# A minibinder on the surface of a bacterial type 11 methyltransferase

The surface covered by the binder on this bacterial type 11 methyltransferase combined aromatic and aliphatic side chains on neighbouring strands, an arginine-rich turn bearing a phenylalanine, and an adjoining helical flank. The binder was a four-helix protein of 93 residues.

Target sequence: MGAPDKNSDFDEAYRSGIGHLMWTDVRVPAELKTLIQETSPENALELGCGIGLFSDYFARQGVRMTSVDFSAVAIQKARDRVRENYPSPDFHVGDVTHLDGIAGPFDVSFDVGCFHCLDLPGQLKYASEVSRLLKPGGTHLIWAMDNSPRDMEMSPAVIAKVFGQHFELVSAEKKRRRFVRSHWYRLLKNHI

Starting binder sequence: SKEDEAFYRFLQYLAIYSSIREALLGFADLVLESKTLEEAEEILKRLKKRFEEWVKKNNGDAEEFKKEYEEFMKVFKEIEEELLKIVEKREKQ

Modelled complex:
């Protein structure tokens, strides 16, 4: 007789205890709600979607979602979520600096905590991929910590430099919450 | 590493979500992979120390954060106890 399968026991304990509590209080940032209200997008791209909570919010609002994250585990959790009365986002395991398998164009795109994990070469590749995938005049919205967990400094100047070839930085709204200083950056893809 | 990823996810959750409990989701999967109570305690100790160092590095010792820091540490202790209870129960089975 072998020991219990720890992964199975872990999942059950997680669901019956702390895991259940952890998922019932998720809140969607007002900035994402505002993006939907102001642009009324038919489709959208999320970069670094994790387990897909914000993608699901957009999908519930009628937006056709394409959602990418590096973590296969997170994507599998996102795919396995039971959904009522709205279609599942199209979840992809992928590298946001190399999105060959993703077809555009998208009305809008957004990023909550993905871009700030990239070094400069990665940032430039990311900006190129978003430019390729976003419609002319489309909005790209980024939330980024001013000093990311990997000690990448983020500022309006950095964003403007990285994105400046194909985007205008329309706003950089400063935020501070629970010891974290950050900005929401709104970028507008140049009209071609 | 898994520990780095859990810490980064925790910081993102801390900044975005309305509940400190939700922010601590970034640790739960990692801690609950532990085979023993001692292993779980060591992981939690390292993550707590890493957070304390990060706060100091990025905010200094500003008095304006004292109340929020105390509230966070209270919730952290509650979650720590809940996670360790789960690990202890599995270890004894």
């Amino acid at each position: 007789m072998g020991a219990p399968d720890k992964n199975s026991d872990f999942d059950e304990a997680y669901r019956s205890g702390i895991g259940h509590l952890m998922w019932t209080d998720v809140r969607v940032p007002a900035e994402l709600k505002t993006l939907i209200q102001e642009t009324s997008p038919e489709n959208a791209l999320e970069l670094g979607c994790g387990i897909g909570l914000f993608s699901d919010y957009f999908a519930r609002q009628g937006v056709r979602m394409t959602s990418v994250d590096f973590s296969a585990v997170a994507i599998q959790k996102a795919r396995d979520r039971v959904r009522e009365n709205y279609p599942s986002p199209d979840f992809h395991v992928g590298d946001v600096t190399h999105l060959d398998g993703i077809a555009g164009p998208f009305d809008v795109s957004f990023d909550v905590g993905c871009f700030h994990c990239l070094d400069l070469p990665g940032q430039l590749k990311y900006a190129s991929e978003v430019s390729r995938l976003l419609k002319p005049g489309g909005t790209h919205l980024i939330w980024a910590m001013d000093n990311s967990p990997r000690d990448m400094e983020m500022s309006p100047a950095v964003i403007a430099k990285v994105f400046g070839q194909h985007f205008e930085l329309v706003s950089a709204e400063k935020k501070r919450r629970r010891f974290v200083r950050s900005h929401w950056y709104r970028l507008l893809k140049n009209h071609i | 590493s898994k520990e780095d990823e859990a810490f980064y996810r925790f910081l993102q959750y801390l900044a975005i979500y309305s509940s400190i409990r939700e922010a601590l989701l970034g640790f739960a999967d990692l801690v609950l992979e532990s085979k023993t109570l001692e292993e779980a305690e060591e992981i939690l100790k390292r993550l707590k120390k890493r957070f304390e160092e990060w706060v100091k590095k990025n905010n200094g010792d500003a008095e304006e954060f004292k109340k929020e820091y105390e509230e966070f540490m209270k919730v952290f202790k509650e979650i720590e106890e809940e996670l360790l209870k789960i690990v202890e129960k599995r270890e004894k089975q």

At the outset, binder helix 1 lay against target W143, M145 and V180, and the loop after it made backbone hydrogen bonds to target R177 and R178. Helices 3 and 4 gathered around target F179, while helix 2 reached target F10 and Y14. All structures were computed, and the effects of mutations came from interface scores rather than from experiments. Each mutant was built on the best design up to that point, the current lead, and compared with it.

## The rim of the arginine-rich turn

F65E, in helix 4, gave a better predicted binder. The phenylalanine had rested against target R176 and F179; glutamate kept the F179 contact and formed a salt bridge with R176, which probably accounted for the gain. Nearby, binder W54 exchanged its packing against target F179 and V180 for a hydrogen bond to the F179 backbone. This mutant became the current lead.

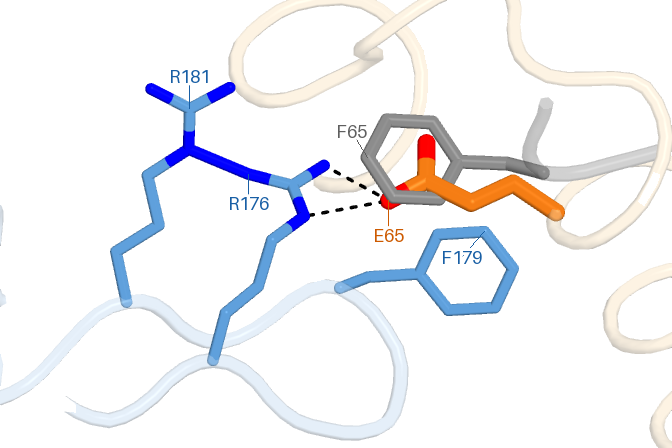
Binder mutation F65E beside target R176, F179 and R181, with the old side chain in gray, the new one in orange and target residues in blue. In every panel, a dashed line is a polar contact in that particular model; the description keeps to bonds found in a majority of the models.

## The strand face and its surroundings

The predicted effect of Y8W+I16L+S18P+I79L was positive. In helix 1, W8 kept the tyrosine's contacts with target M145 and P149 and added S148, while L16 stayed on target W143 but lost P29 and a backbone hydrogen bond to R177. In the following loop, P18 gave up serine's hydrogen bond to target R27, but its backbone now bonded to R177 as well as R178. Proline restricts the backbone and may have steadied this arrangement. L79, in helix 4, had no lasting target contact. No single mutation could be credited, and all four were carried forward.

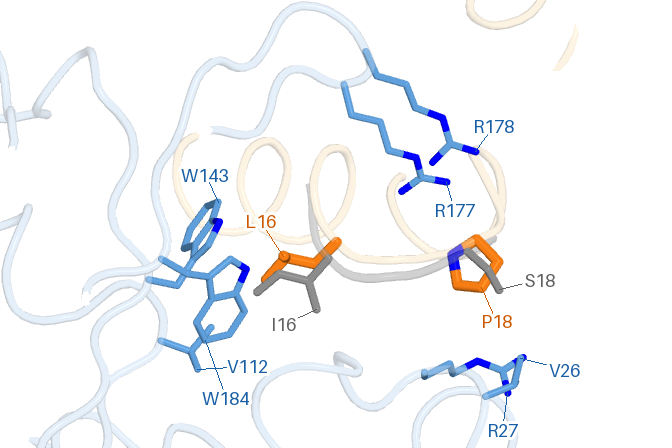
Binder mutations I16L and S18P with target R27, W143, R177 and R178.

E33S, in helix 2, was neutral by the score. Neither glutamate nor serine held a steady contact with the target, so removing the charge apparently cost the interface nothing. The current lead kept E33.

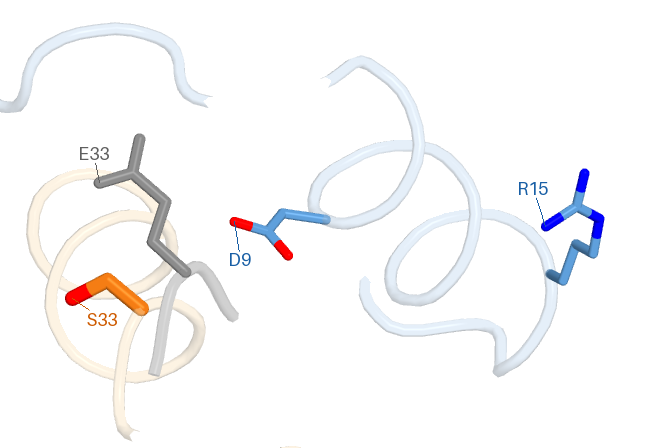
Binder mutation E33S with target D9 and R15.

L16W+E22L produced a far poorer predicted binder and was discarded. Where binder L16 had touched only target W143, tryptophan also reached P29, V112 and W184. In helix 2, L22 traded a salt bridge with target R27 for contact with target M22. The binder shifted, and its Y17 lost contact with R27. The larger ring may have crowded the site despite touching more residues, but the lost salt bridge could also have been responsible.

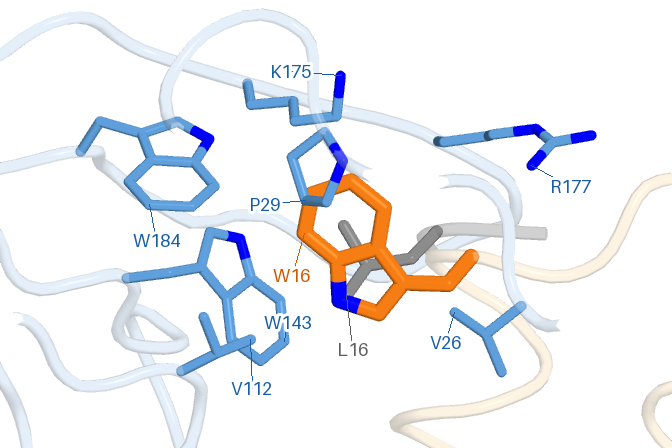
Binder mutation L16W among target P29, V112, W143 and W184.

W8N+L16T was far inferior by the score, and the current lead stood. Binder N8 gained a hydrogen bond to target H116 and still touched P149, but lost M145 and S148. Binder T16 remained against target W143, while Y17 lost its contact with target R27. Both mutations put a smaller, polar side chain on a largely nonpolar surface, a likely cause of the decline, although their shares could not be separated.

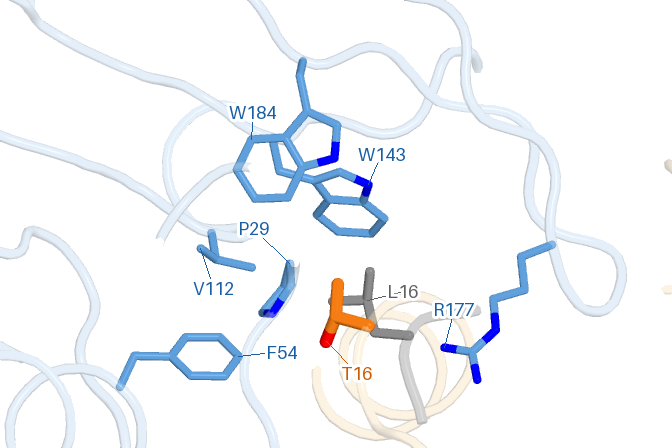
Binder mutation L16T with target P29, V112 and W143.

For Y17S, in the loop after helix 1, the predicted effect was negligible. Serine lost the ring's contact with target R27 but preserved the backbone hydrogen bonds to R177 and R178. This position therefore seemed to contribute mainly through its main chain. The current lead retained tyrosine.

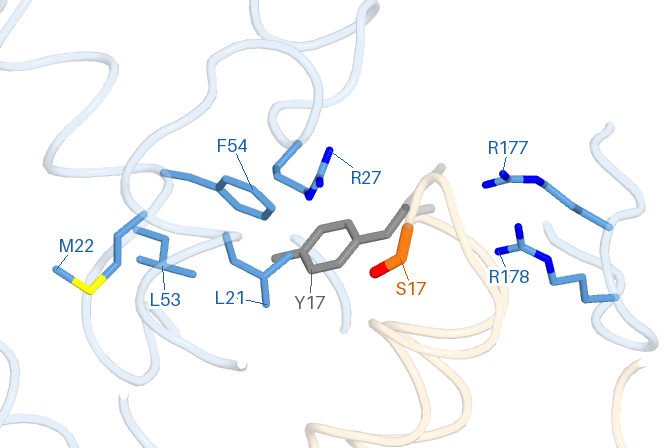
Binder mutation Y17S near target R27, R177 and R178.

E33Y made neither a better nor a poorer predicted binder and was not kept. Even a large aromatic side chain found no stable partner on the target from this helix 2 position. Together with the serine mutant, it suggested that binder position 33 lay outside the working interface.

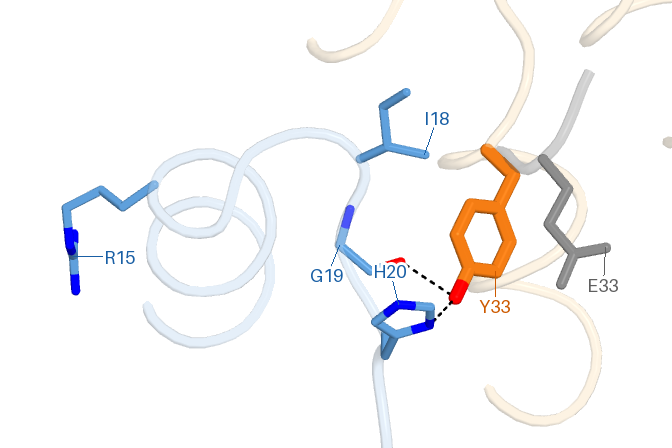
Binder mutation E33Y with target R15, I18, G19 and H20.

The predicted effect of L16D was strongly negative. Aspartate lost the contact with target W143, and a new backbone hydrogen bond to R177 did not compensate. A carboxylate is costly to remove from water and offers little nonpolar surface to an indole ring. Because this mutation stood alone, it gave the clearest evidence that binder position 16 called for a hydrophobic side chain, and leucine stayed.

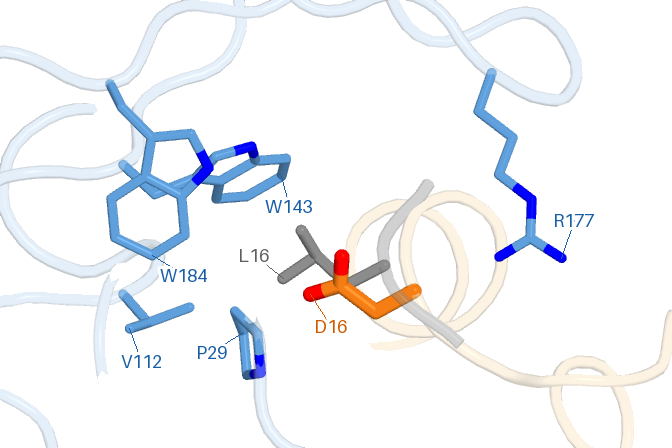
Binder mutation L16D beside target V112, W143 and R177.

A15I, in helix 1, was inferior by the score and was dropped. Isoleucine kept alanine's contacts with target W143 and V180 and its backbone hydrogen bond to R177, and also reached K175. The contacts alone did not explain the loss; a β-branched side chain may have fitted poorly where the helix ran close to the strands.

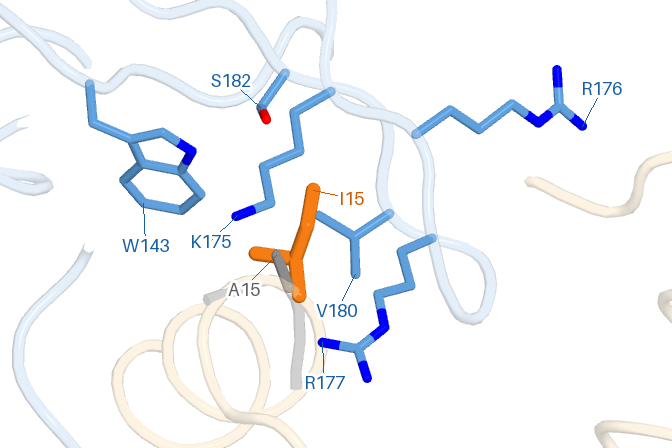
Binder mutation A15I with target W143, K175, R177 and V180.

## Around target R176 and F179

Y17W+G60Y+E65F+R90V yielded a poorer predicted binder. In the binder's loops, W17 reproduced the tyrosine's contacts and Y60 settled against target F179. In helix 4, F65 lost the salt bridge with target R176, and V90 only grazed the target, as arginine had. The binder also shifted, and its L25 left target I18. The missing salt bridge was a plausible cause, though this mutant could not isolate it. None of the mutations was retained.

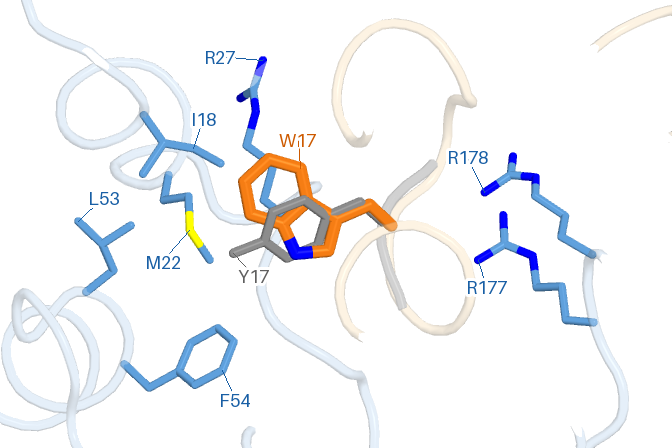
Binder mutation Y17W near target R27, R177 and R178.

On its own, the reversion E65F had a negative predicted effect. Phenylalanine touched target R176 and F179 but could not pair with the arginine's charge. Binder W54 lost its hydrogen bond to the F179 backbone and returned to packing against F179 and V180, and binder A15 lost its backbone bond to target R177. The result mirrored that of F65E and supported keeping glutamate.

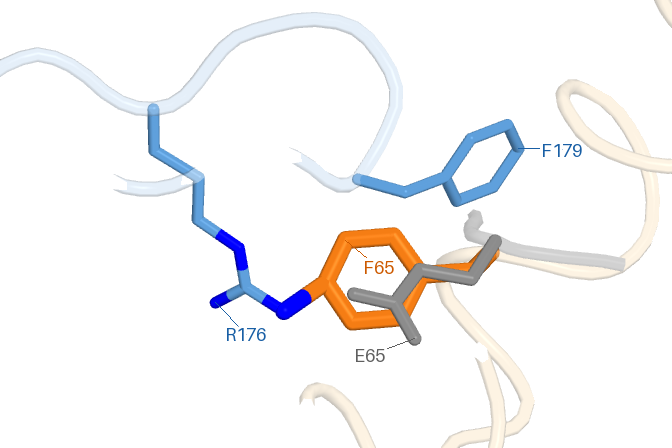
Binder mutation E65F beside target R176 and F179.

## Beneath binder helix 1

By the score, W8L+R21A was inferior to the current lead, which remained unchanged. Binder L8 touched target P149 but no longer reached M145 or S148. In helix 2, A21 merely brushed target L21, replacing an arginine with no steady contact, and binder L25 moved from target I18 to M22. As with asparagine at position 8, reduced coverage of M145 was a reasonable explanation, but again a second mutation was present.

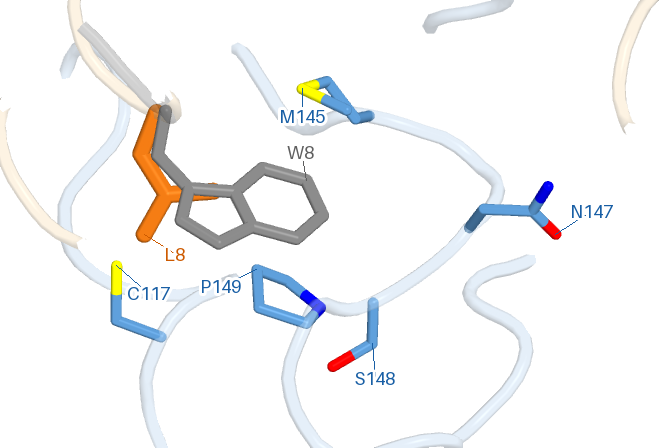
Binder mutation W8L with target M145, S148 and P149.

A15W made a poorer predicted binder and was set aside. Tryptophan added packing against target R177 and W184 and a backbone hydrogen bond to R27. However, binder L16 moved from target W143 to F54, and binder Y17 lost target R27. The new contacts apparently came at the neighbours' expense. With isoleucine also unfavourable, position 15 seemed best served by a small residue.

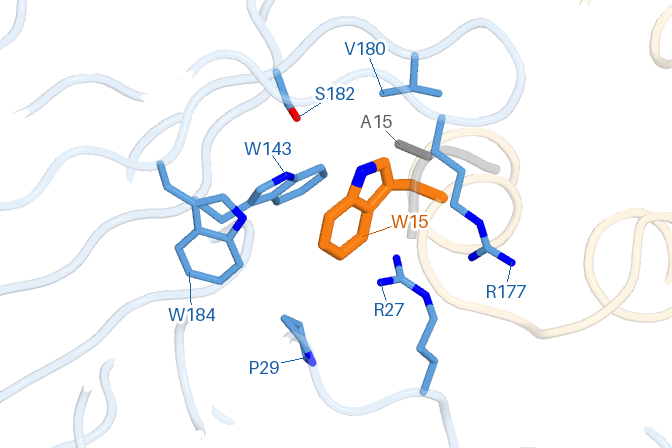
Binder mutation A15W among target W143, R177, V180 and W184.

## The helical flank and the turn

L32R+R90K left the score essentially unchanged and was not adopted. In helix 2, where leucine had made no steady contact, R32 lay against target Y14 and R15 and hydrogen-bonded to the Y14 backbone. It also brought a positive charge close to that of R15, which may have cancelled the benefit. K90, near the end of helix 4, had no lasting partner.

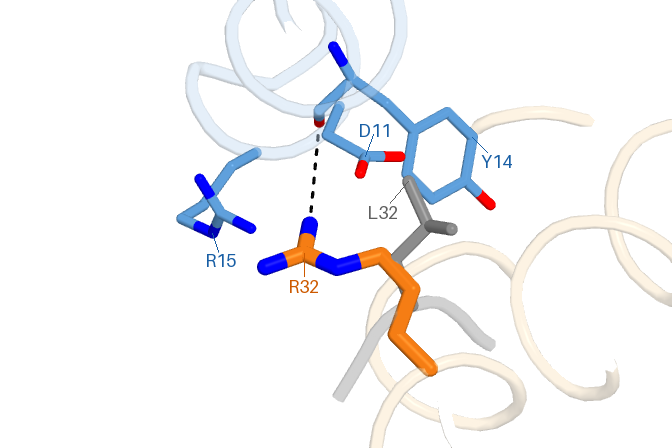
Binder mutation L32R with target D11, Y14 and R15.

Y13G+E68V proved superior by the score. In helix 4, glutamate had only skimmed target R178 and F179, whereas valine packed against both. In helix 1, G13 gave up the tyrosine's contact with target M22 and lightly touched R178. Binder L16 also gained target P29, and binder Y17 formed a hydrogen bond to target R27. Valine plausibly suited the phenyl ring and the arginine's aliphatic stem, while removing the tyrosine may have let the neighbouring loop settle. Their contributions were not separated, and both entered the current lead.

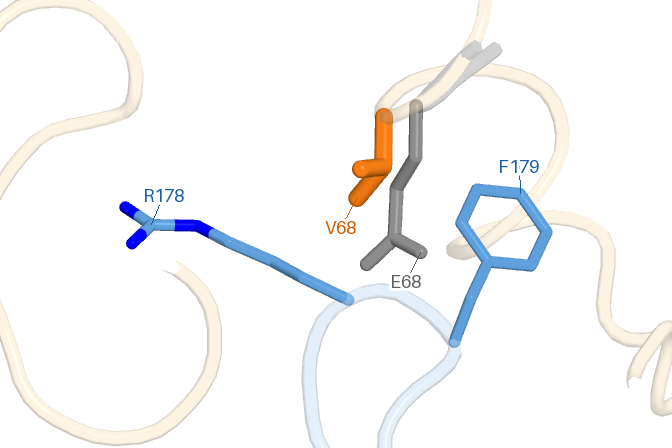
Binder mutation E68V beside target R178 and F179.

D29E, in helix 2, had no appreciable predicted effect. The longer side chain reached target F10, where aspartate had held no steady contact, and binder E22 formed a salt bridge with target R27. Meanwhile, binder L16 lost target P29 and Y17 lost its hydrogen bond to R27. These changes appeared to balance, and the current lead kept D29.

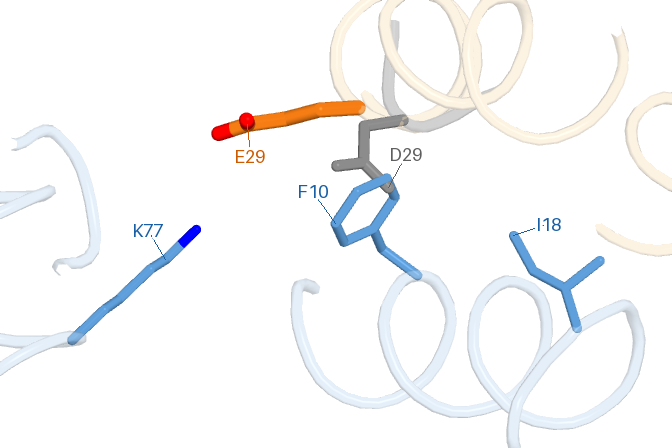
Binder mutation D29E with target F10, I18 and K77.

## The patch at target M145 and V180

For L11Q, in helix 1, the predicted effect was negative. Leucine had spanned target M145 and V180, but glutamine touched only M145. Binder W8 and W54 both lost contact with that methionine, and W54 exchanged its hydrogen bond to the target F179 backbone for packing against F179 and V180. The polar amide probably disrupted a hydrophobic cluster organized around the leucine, which was retained.

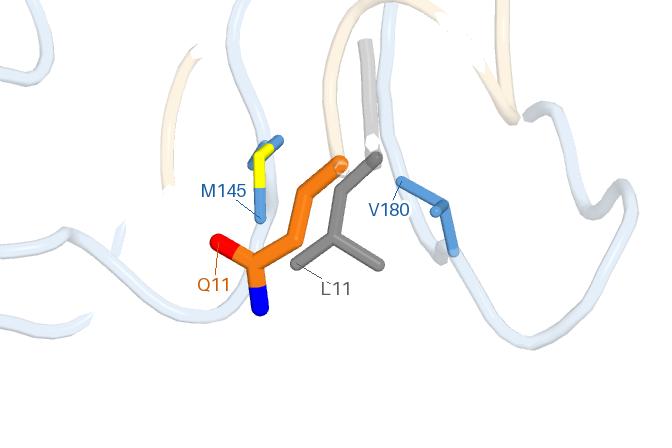
Binder mutation L11Q beside target M145 and V180.

## The interface as a whole

The best design was the one reached with Y13G+E68V, carrying Y8W+Y13G+I16L+S18P+F65E+E68V+I79L in all. It was a far better predicted binder than the starting design, and its interface was modelled with confidence.

Final binder sequence: SKEDEAFWRFLQGLALYPSIREALLGFADLVLESKTLEEAEEILKRLKKRFEEWVKKNNGDAEEEKKVYEEFMKVFKELEEELLKIVEKREKQ

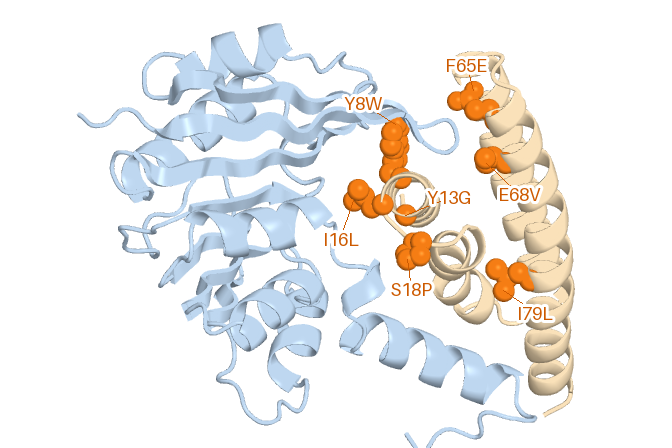
The whole final complex, with the target in pale blue, the binder in pale orange and the side chains that differ from the start as orange spheres.

On the strand face, the predictions favoured hydrophobic side chains matched in size to their sites: leucine at binder position 11 over target M145 and V180, a small alanine at 15, and leucine at 16 against target W143. Tryptophan at 8 covered target M145 and P149, although it was never tested alone. The following loop held target R177 and R178 through its backbone, accommodating proline at 18 and either tyrosine or serine at 17.

At the turn, the predictions favoured glutamate at binder position 65 opposite target R176, with binder F51, V55, V68 and Y69 providing a largely nonpolar surround for target F179. On the helical flank, binder L25, A28, L79, L83 and I86 covered target F10 and Y14 in the final model, while the mutations tried at 29, 32 and 33 made little difference. The changes to avoid, by these predictions, were polar residues at 11 or 16, added bulk at 15 and loss of the acid at 65. Less certainly, since other mutations accompanied them, the same held for tryptophan at 16 and smaller side chains at 8.